The target is a glycosyltransferase family 4 protein from Serratia marcescens.

Target sequence: QEKYLLAVSSPNFHKNFHGMLKAFAMLDDKIDIKLKIIGRSADNFNKQMYASAENTNSNIEFLGRVDDLELVKLYQNATAFVFPSFYEGFGIPPLEAQSCGCPVIASSSASIPEVLGTSALYFDPYKIDEIATAMETIVCNDSVREELIRLGFENTRRFSWGKSAQAVDKIISQYL

Starting minibinder sequence: PPKRRPGETAAELRERVRRPLLGRLEAGDPEIVRVALSLAYGETEEERERARARLEEMLEEAAR

The two are predicted to dock like this:
């Protein structure tokens, strides 16, 4: 089964796709892993960078837009989800990954650790070598990966029980 | 909108649909958890609107 890291692209610089791509390029050549990126390119600079990355590294694949069923499958089959942002208000994609059994490696910046707690493998997003080390760790260390999967399921339940349940219940009441 | 069963009130329909969906959420069903998180915490109106549309589909399915 093909192994891959998964990320969601964004046009925003604070999502740190440049740092992630540089880190992936640093991985040991013997590590057989792909990087799959969901989403659409936003501007000419980002398009040029993404095209250059694909041109120089056949292990990077831009998937474009995917529907919800395909997204769930991508999370379920990924080795890990990479969330390299410099800052976030509230990071939904890591929680989506965790709810699908996909472990997360994530930036230690801003409120990300408040959302993920002990359920992610953290790196300093400004240190490319730390991003690369986190990638290597999750790919090469099944026991770390399996522990993060368990912790991830537990973490998502913290959010599903409160505000999320209220939001669902509100829609049920309004629609029916 | 979902059809009520013969003699069913709107409130009874809502409870018939609500109970299994909230049960799936409590059990950690990935699809409804993803929808729920997007509704509560989605960063853009577009994300929240897609999640609402998906939930409405699930409500229709549950009401059948």
């Amino acid at each position: 089964q093909e192994k891959y890291l998964l990320a969601v692209s964004s046009p925003n610089f604070h999502k740190n796709f440049h740092g992630m791509l540089k880190a992936f390029a640093m991985l040991d050549d013997k590590i057989d892993i792909k990087l799959k990126i969901i989403g659409r390119s936003a501007d000419n600079f980002n398009k040029q960078m993404y095209a250059s990355a694909e041109n120089t590294n056949s292990n990077i694949e831009f998937l474009g837009r995917v529907d919800d069923l395909e997204l769930v499958k991508l999370y379920q089959n990924a080795t890990a989800f990479v969330f390299p942002s410099f800052y976030e208000g509230f990071g939904i994609p890591p929680l989506e990954a965790q709810s699908c059994g996909c472990p997360v490696i994530a930036s230690s910046s801003a409120s990300i650790p408040e959302v993920l707690g002990t359920s992610a493998l953290y790196f300093d997003p400004y240190k490319i070598d730390e991003i690369a080390t986190a990638m290597e760790t999750i790919v090469c260390n099944d026991s770390v990966r399996e522990e993060l999967i368990r912790l991830g399921f537990e973490n998502t339940r913290r959010f599903s029980w409160g505000k999320s349940a209220q939001a669902v219940d509100k829609i049920i009441s309004q629609y029916l | 909108p979902p059809k009520r069963r013969p003699g069913e009130t709107a409130a009874e329909l809502r409870e018939r649909v609500r109970r299994p969906l909230l049960g799936r959420l409590e059990a950690g069903d990935p699809e409804i958890v993803r929808v729920a998180l997007s509704l509560a915490y989605g960063e853009t109106e577009e994300e929240r609107e897609r999640a609402r549309a998906r939930l409405e589909e699930m409500l229709e399915e549950a009401a059948r």

Every structure and outcome described here is a computed prediction about the interface, and none is an experimental measurement.

Round 1 makes the mutation L22M in the binder's first helix, and it is expected to make little difference. Leu22 packs against the target's Val168, and methionine keeps that contact while also reaching Ala165. One hydrophobic side chain replaces another of similar size, which may explain the even result. The starting design remains the current lead.

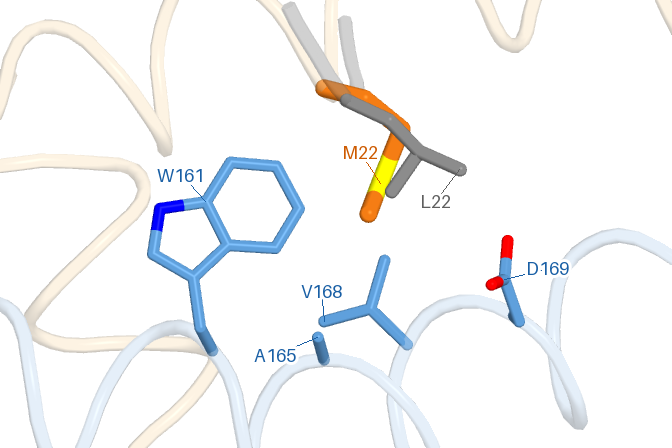
L22M beside the target's Ala165, Val168 and Asp169, with the old side chain gray, the new one orange and target residues blue. Each close-up shows one of several predicted models, with close polar atoms joined by dashes; the discussion ignores those that don't recur across predictions.

Round 2 combines P2R/G28W/A36L/E60V, a set expected to hurt. In the current lead, Pro2 rests on the target's Tyr175 and Leu176, Ala36 sits against Ser164, and Glu60 hydrogen bonds to Tyr175, while the binder's loop residue Gly28 has no steady partner. The variant cannot be placed confidently on the target. Leucine may crowd the space that alanine fills, and valine cannot make glutamate's hydrogen bond, but the causes cannot be separated.

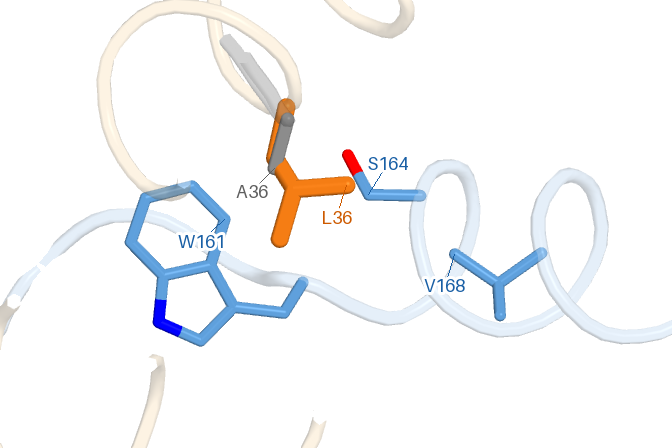
A36L near the target's Trp161, Ser164 and Val168.

In round 3, L22F/E26D/A36L/L39E is expected to hurt. Besides altering binder positions 22 and 36, it shortens Glu26, which lies against the target's Trp161, and replaces Leu39, which covers the target's Ala167, Val168 and Ile171. No reliable pose emerges. Burying a carboxylate against that nonpolar patch would be costly, though any of the mutations could contribute.

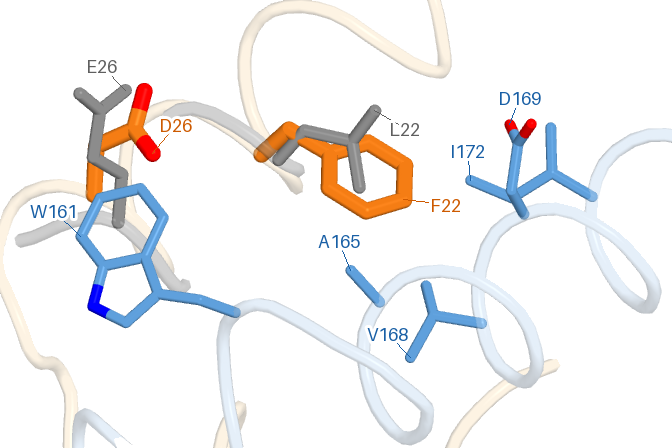
L22F/E26D laid onto the current lead's pose, near the target's Trp161, Ala165 and Val168.

Round 4 introduces A36S/L59S, and the pair is expected to hurt. Ala36 in the second helix meets the target's Ser164, and Leu59 in the third packs against the target's Ile172 and Tyr175. With serine at both positions, the binder's placement becomes uncertain. Serine offers little hydrophobic surface and favors a helix less than either original residue, so both packing and folding may suffer.

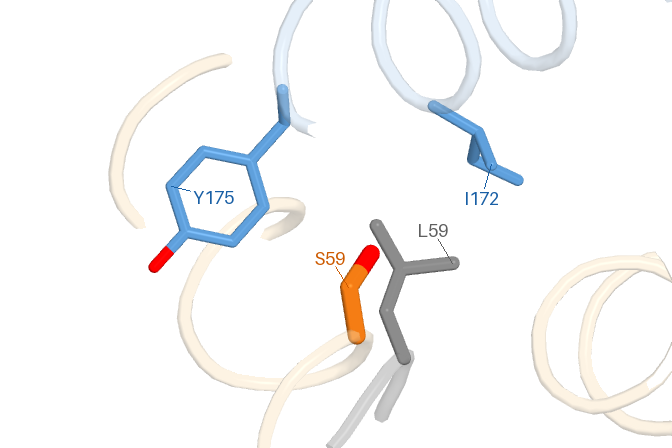
L59S beside the target's Ile172 and Tyr175.

The mutations of round 5, R34K/L39P, are expected to hurt. The binder's Arg34 forms a salt bridge with the target's Asp68 and packs against Glu96. Lysine retains the charge, but proline at 39 removes both a backbone hydrogen bond donor within the helix and the leucine that covers the target's Val168 and Ile171. Proline is the likelier culprit, although the variant yields no trustworthy structure to show it.

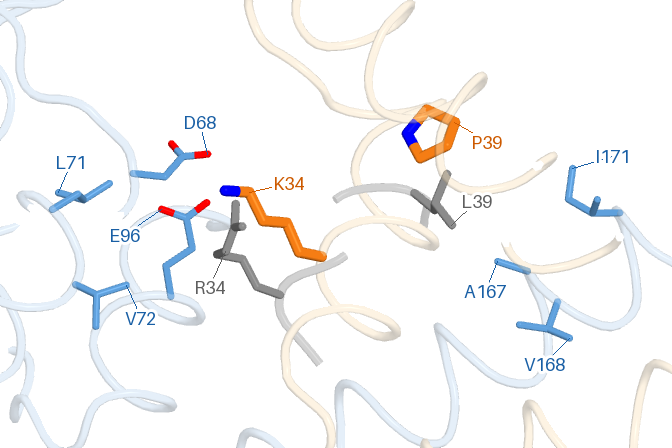
R34K/L39P with the target's Asp68, Glu96, Val168 and Ile171.

Round 6 tests L22F/L39I, which is expected to hurt and again gives no dependable pose. Both binder leucines pack against the target's Val168, and both replacements are hydrophobic. Phenylalanine is larger and more rigid, however, and isoleucine branches next to the backbone. Shape therefore seems to matter around Val168, though either mutation could be responsible.

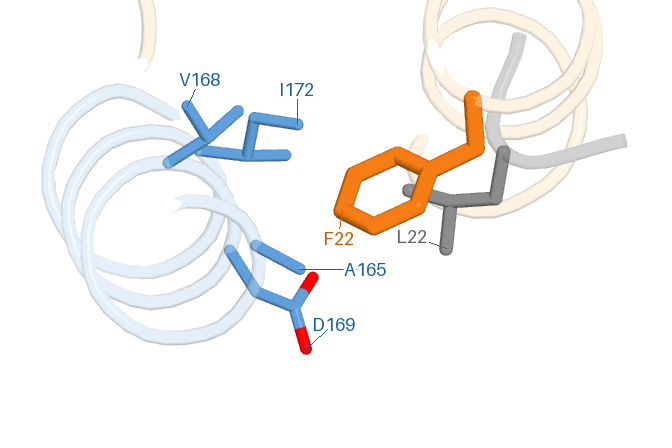
L22F near the target's Ala165, Val168, Asp169 and Ile172.

Round 7 brings G28Q/S38T, and this pair is expected to help. Where Gly28 has no steady contact, glutamine extends from the loop to hydrogen bond with the target's Thr156 and Ser160 and pack against Arg157. The binder's Thr38, like the serine before it, only grazes the target's Ile92 and Glu96. Elsewhere, the binder's Glu43 gains a hydrogen bond to the backbone of the target's Gly89. The glutamine contacts offer a plausible explanation, although the mutations are not tested apart. This design becomes the current lead.

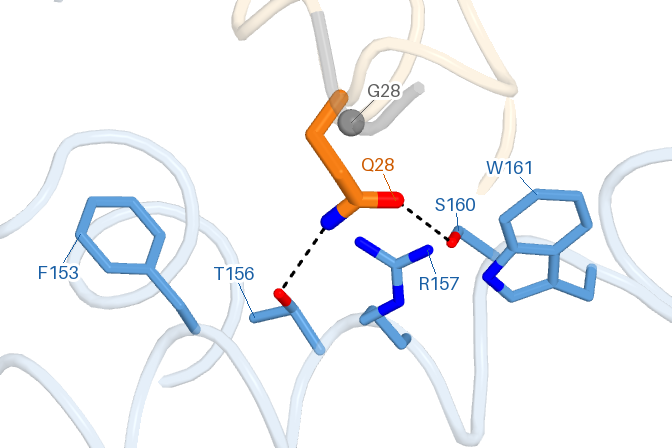
G28Q with the target's Thr156, Arg157 and Ser160.

For round 8, P1T/V17A/R18E/Y41F is expected to hurt badly. The binder's Pro1 only brushes the target's Tyr175, but Val17 packs on Leu176, Arg18 forms a salt bridge with Asp169, and Tyr41 lies among Phe90, Ile92, Phe159 and Lys163. The variant has no well-defined pose. Glutamate at 18 would face a like charge, a reasonable source of trouble, but the smaller side chain at 17 and the missing hydroxyl at 41 may also count.

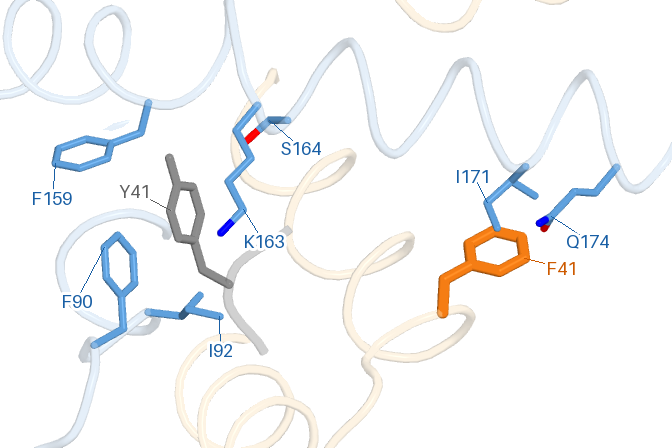
Y41F laid onto the current lead's pose, among the target's Phe90, Ile92, Phe159 and Lys163.

Round 9 makes the single mutation L21K, which is expected to hurt severely. Leu21, in the first helix, has no steady contact with the target, yet the lysine variant cannot be docked with confidence. Lost contacts do not explain this. The leucine may support the binder's own core, or lysine may bring a charge too close to the target's nonpolar surface.

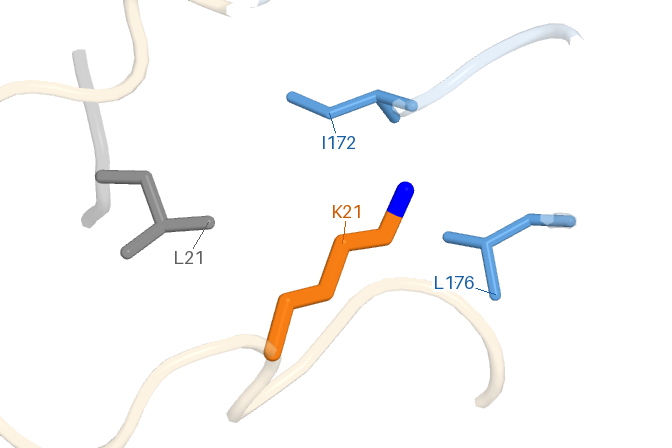
L21K laid onto the current lead's pose, near the target's Ile172 and Leu176.

In round 10, the mutation E26M is expected to hurt. Glu26, at the end of the first helix, packs against the target's Trp161. Methionine might seem a natural neighbor for tryptophan, but the predicted arrangement becomes unreliable. Perhaps this position benefits from a chain that can lie along the ring while presenting a charged tip to water.

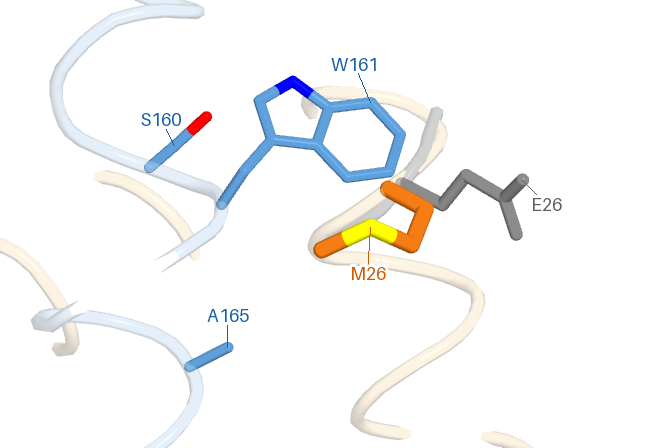
E26M laid onto the current lead's pose, near the target's Ser160, Trp161 and Ala165.

Round 11 returns to L22M, now alongside Gln28 and Thr38, and here it is expected to help. The binder's contact shifts from the target's Val168, with leucine, to Ala165, with methionine. The same mutation is neutral in round 1, so its value seems to depend on the surrounding design, perhaps because a flexible chain can follow a small change in pose. Met22 joins the current lead.

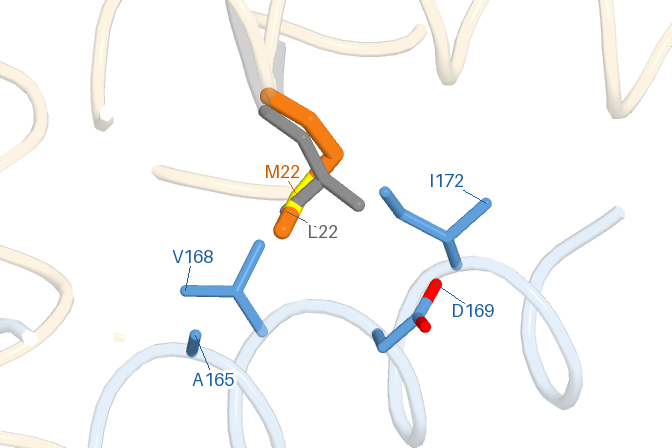
L22M with the target's Ala165, Val168, Asp169 and Ile172.

Round 12 pairs K3R/L37R and is expected to hurt greatly. Lys3, in the binder's opening loop, has no steady target contact, whereas Leu37 in the second helix packs against the target's Leu95 and Phe159. No credible pose is found. The mutation at 3 is conservative, so the more probable cause is a long, charged arginine forced into a hydrophobic site.

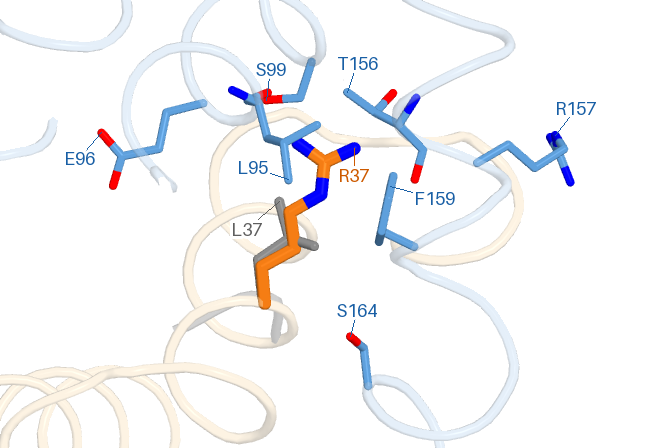
L37R laid onto the current lead's pose, near the target's Leu95, Glu96 and Phe159.

Round 13 changes that position alone with L37V, which is expected to hurt. Valine touches the target's Ile92 in place of Leu95 and Phe159. The binder's Met22 gains contact with the target's Asp169, but Glu26 leaves Trp161, Gln28 loses its hydrogen bond to Ser160, and Ala40 loses its backbone hydrogen bond to Lys163. Leucine's length and shape appear to seat the whole helix, so a modest trim has effects well beyond its own site.

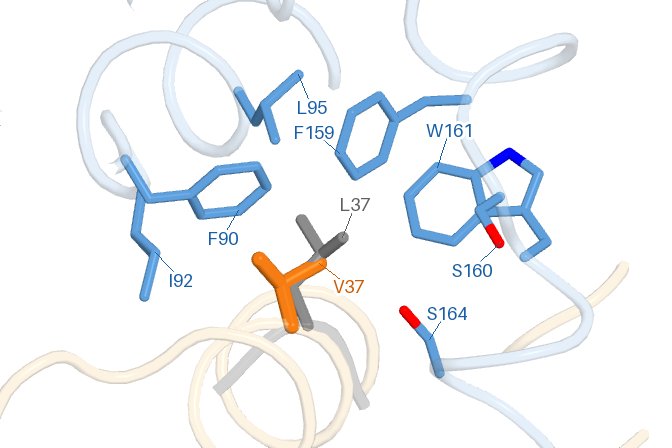
L37V among the target's Ile92, Leu95 and Phe159.

With R14K/L37P, round 14 is expected to hurt substantially. The binder's Arg14 packs on the target's terminal Leu176 and hydrogen bonds to its backbone, an interaction that the shorter lysine may not reproduce. Proline at 37 would give up leucine's reach toward the target's Leu95 and Phe159 and could kink the helix. The variant's position is too uncertain to tell these effects apart.

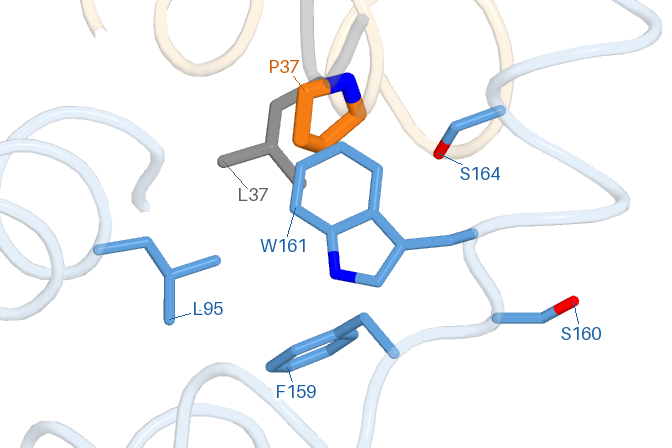
L37P near the target's Leu95, Phe159 and Ser164.

Round 15 applies L13M/V17I/P20E/R34M, a combination expected to help. In the first helix, Leu13 grazes the target's Leu176 and Val17 packs on it, while their replacements both pack on Tyr175. The binder's position 20 has no steady target contact before or after, but removing proline may steady the helix. Arg34 has salt bridges to the target's Asp68 and Glu96, yet also lies near the like charge of its Arg40. Methionine gives up both the attraction and the repulsion, keeps the packing on Leu71 and Glu96, and adds Val72.

Other contacts shift too. The binder's Arg14 moves from the target's Leu176 to the Tyr175 backbone, Leu21 reaches Ile172, Met22 trades Ala165 for Asp169, and Glu56 leaves Tyr175. No single mutation can be credited, but the salt bridges at 34 are evidently dispensable in this setting. The whole set passes into the current lead.

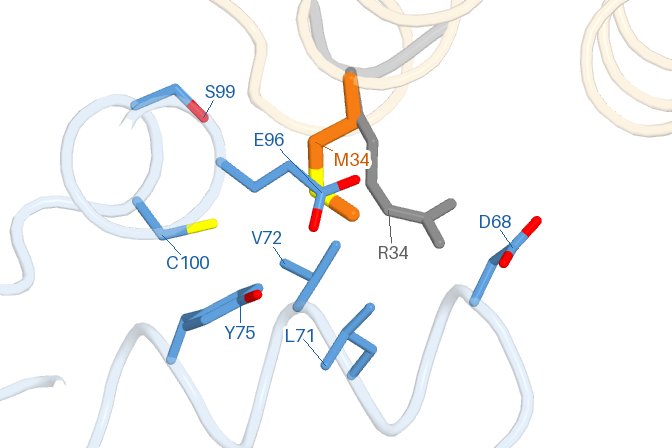
R34M with the target's Asp68, Leu71, Val72 and Glu96.

In round 16, P30R/L37Y is expected to hurt markedly. Pro30, at the start of the second helix, rests against the target's Cys100, and Leu37 still occupies the site formed by the target's Leu95 and Phe159. The variant finds no convincing pose. Tyrosine may be too bulky and polar for a site that seems fitted to leucine, although the loss of the compact proline could also matter.

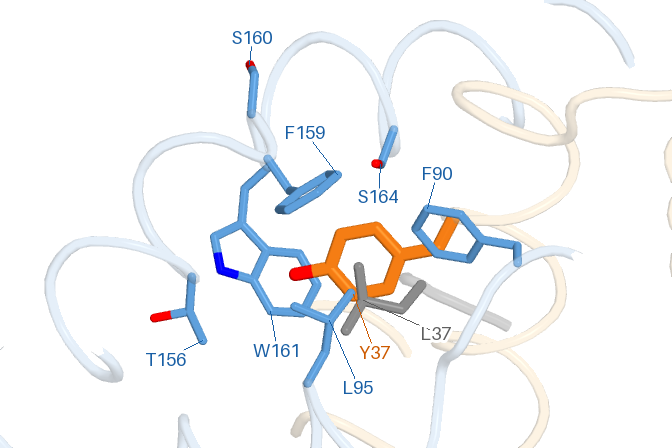
L37Y near the target's Phe90, Leu95 and Phe159.

Round 17 examines I17L/Y41R, which is expected to hurt. Leucine at 17 keeps isoleucine's contact with the target's Tyr175. Arginine at 41 still touches the target's Phe90 and Ile92 but loses tyrosine's packing on Phe159 and Lys163, and the binder's Ala40 loses its backbone hydrogen bond to Lys163. The losses cluster around position 41, suggesting that an aromatic ring suits this site better than a positive charge near a lysine.

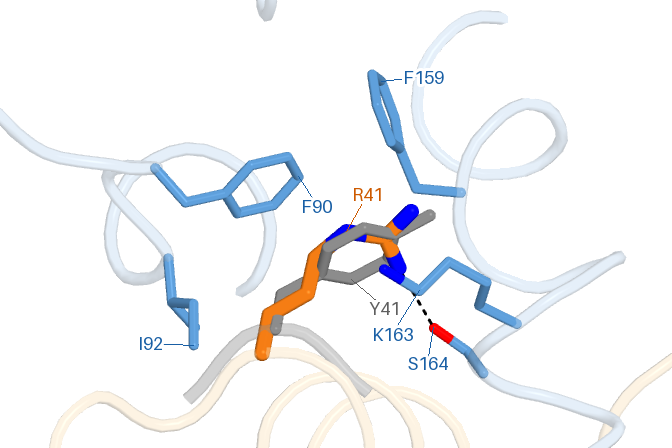
Y41R among the target's Phe90, Ile92, Phe159 and Lys163.

Round 18 substitutes E31P/I32L near the start of the second helix and is expected to help. The binder's Glu31 skims the target's Leu69 and Val72, and proline skims only Val72. Leucine at 32 drops isoleucine's faint contact with the target's Val168, while the binder's Met22 regains Ala165. These contacts explain little. Proline is well tolerated in a helix's first turn, and leucine favors helices more than isoleucine, so the benefit may lie in the binder's own structure. Both mutations enter the current lead.

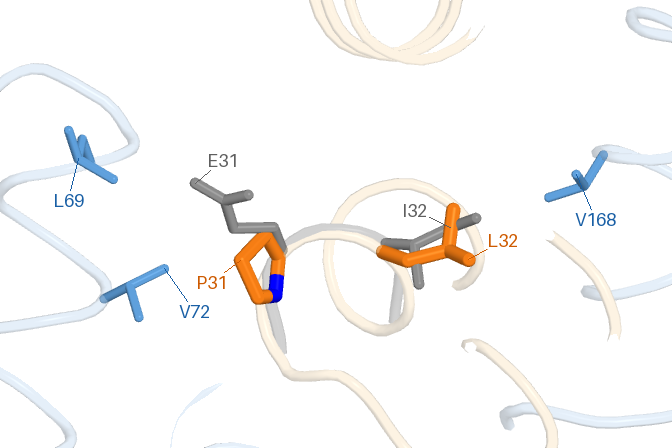
E31P/I32L near the target's Leu69, Val72 and Val168.

Round 19 alters the first helix with R14H/I17R/L25V/E26S, and the set is expected to hurt considerably. In the current lead, Arg14 packs on the target's Ile172 and Ser173 and hydrogen bonds to the Tyr175 backbone, and Ile17 covers Ile172 and Tyr175. The binder's Leu25 and Glu26 both meet the target's Trp161, with Leu25 also touching Ala165. The variant has no reliable placement, plausibly because shorter side chains and a charge at a nonpolar site weaken both ends of the helix.

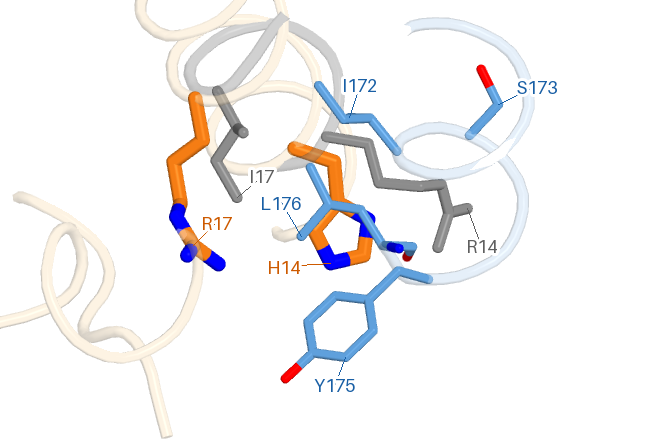
R14H/I17R laid onto the current lead's pose, near the target's Ile172, Ser173 and Tyr175.

The best design is the one from round 18, carrying L13M/V17I/P20E/L22M/G28Q/E31P/I32L/R34M/S38T. It is expected to be far better than the starting design, and its interface is predicted with confidence.

Final sequence: PPKRRPGETAAEMRERIRRELMGRLEAQDPPLVMVALTLAYGETEEERERARARLEEMLEEAAR

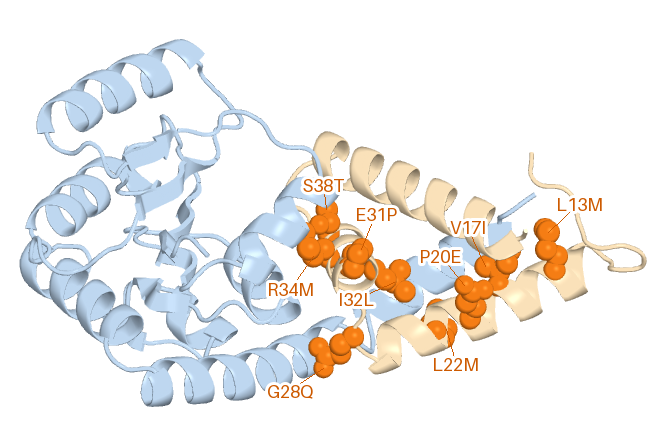
The final complex, with the target pale blue, the binder pale orange and side chains that differ from the start as orange spheres.

Against this target, the predictions favor a largely hydrophobic face with closely matched shapes. The clearest preference is for leucine at binder position 37, against the target's Leu95 and Phe159. Beside it, the favored design places an aromatic Tyr41 among the target's Phe90, Ile92, Phe159 and Lys163, a small Ala36 against Ser164, and Met34 against Leu71, Val72 and Tyr75. The target's final helix and tail, from Ala165 to Tyr175, are covered by the binder's Met13, Ile17, Leu21, Met22, Leu25, Leu39, Leu55 and Leu59.

Polar side chains are favored at the margins, where the binder's Arg18 pairs with the target's Asp169, Arg14 reaches the Tyr175 backbone, Gln28 hydrogen bonds to Thr156, and Glu26 lies along Trp161. The predictions argue against shortening Leu37, making Glu26 hydrophobic or putting lysine at 21. Less directly, since these mutations come in combinations, they discourage charges or bulky rings in the aliphatic sites, reversing the charge of Arg18, and placing proline in the middle of a helix.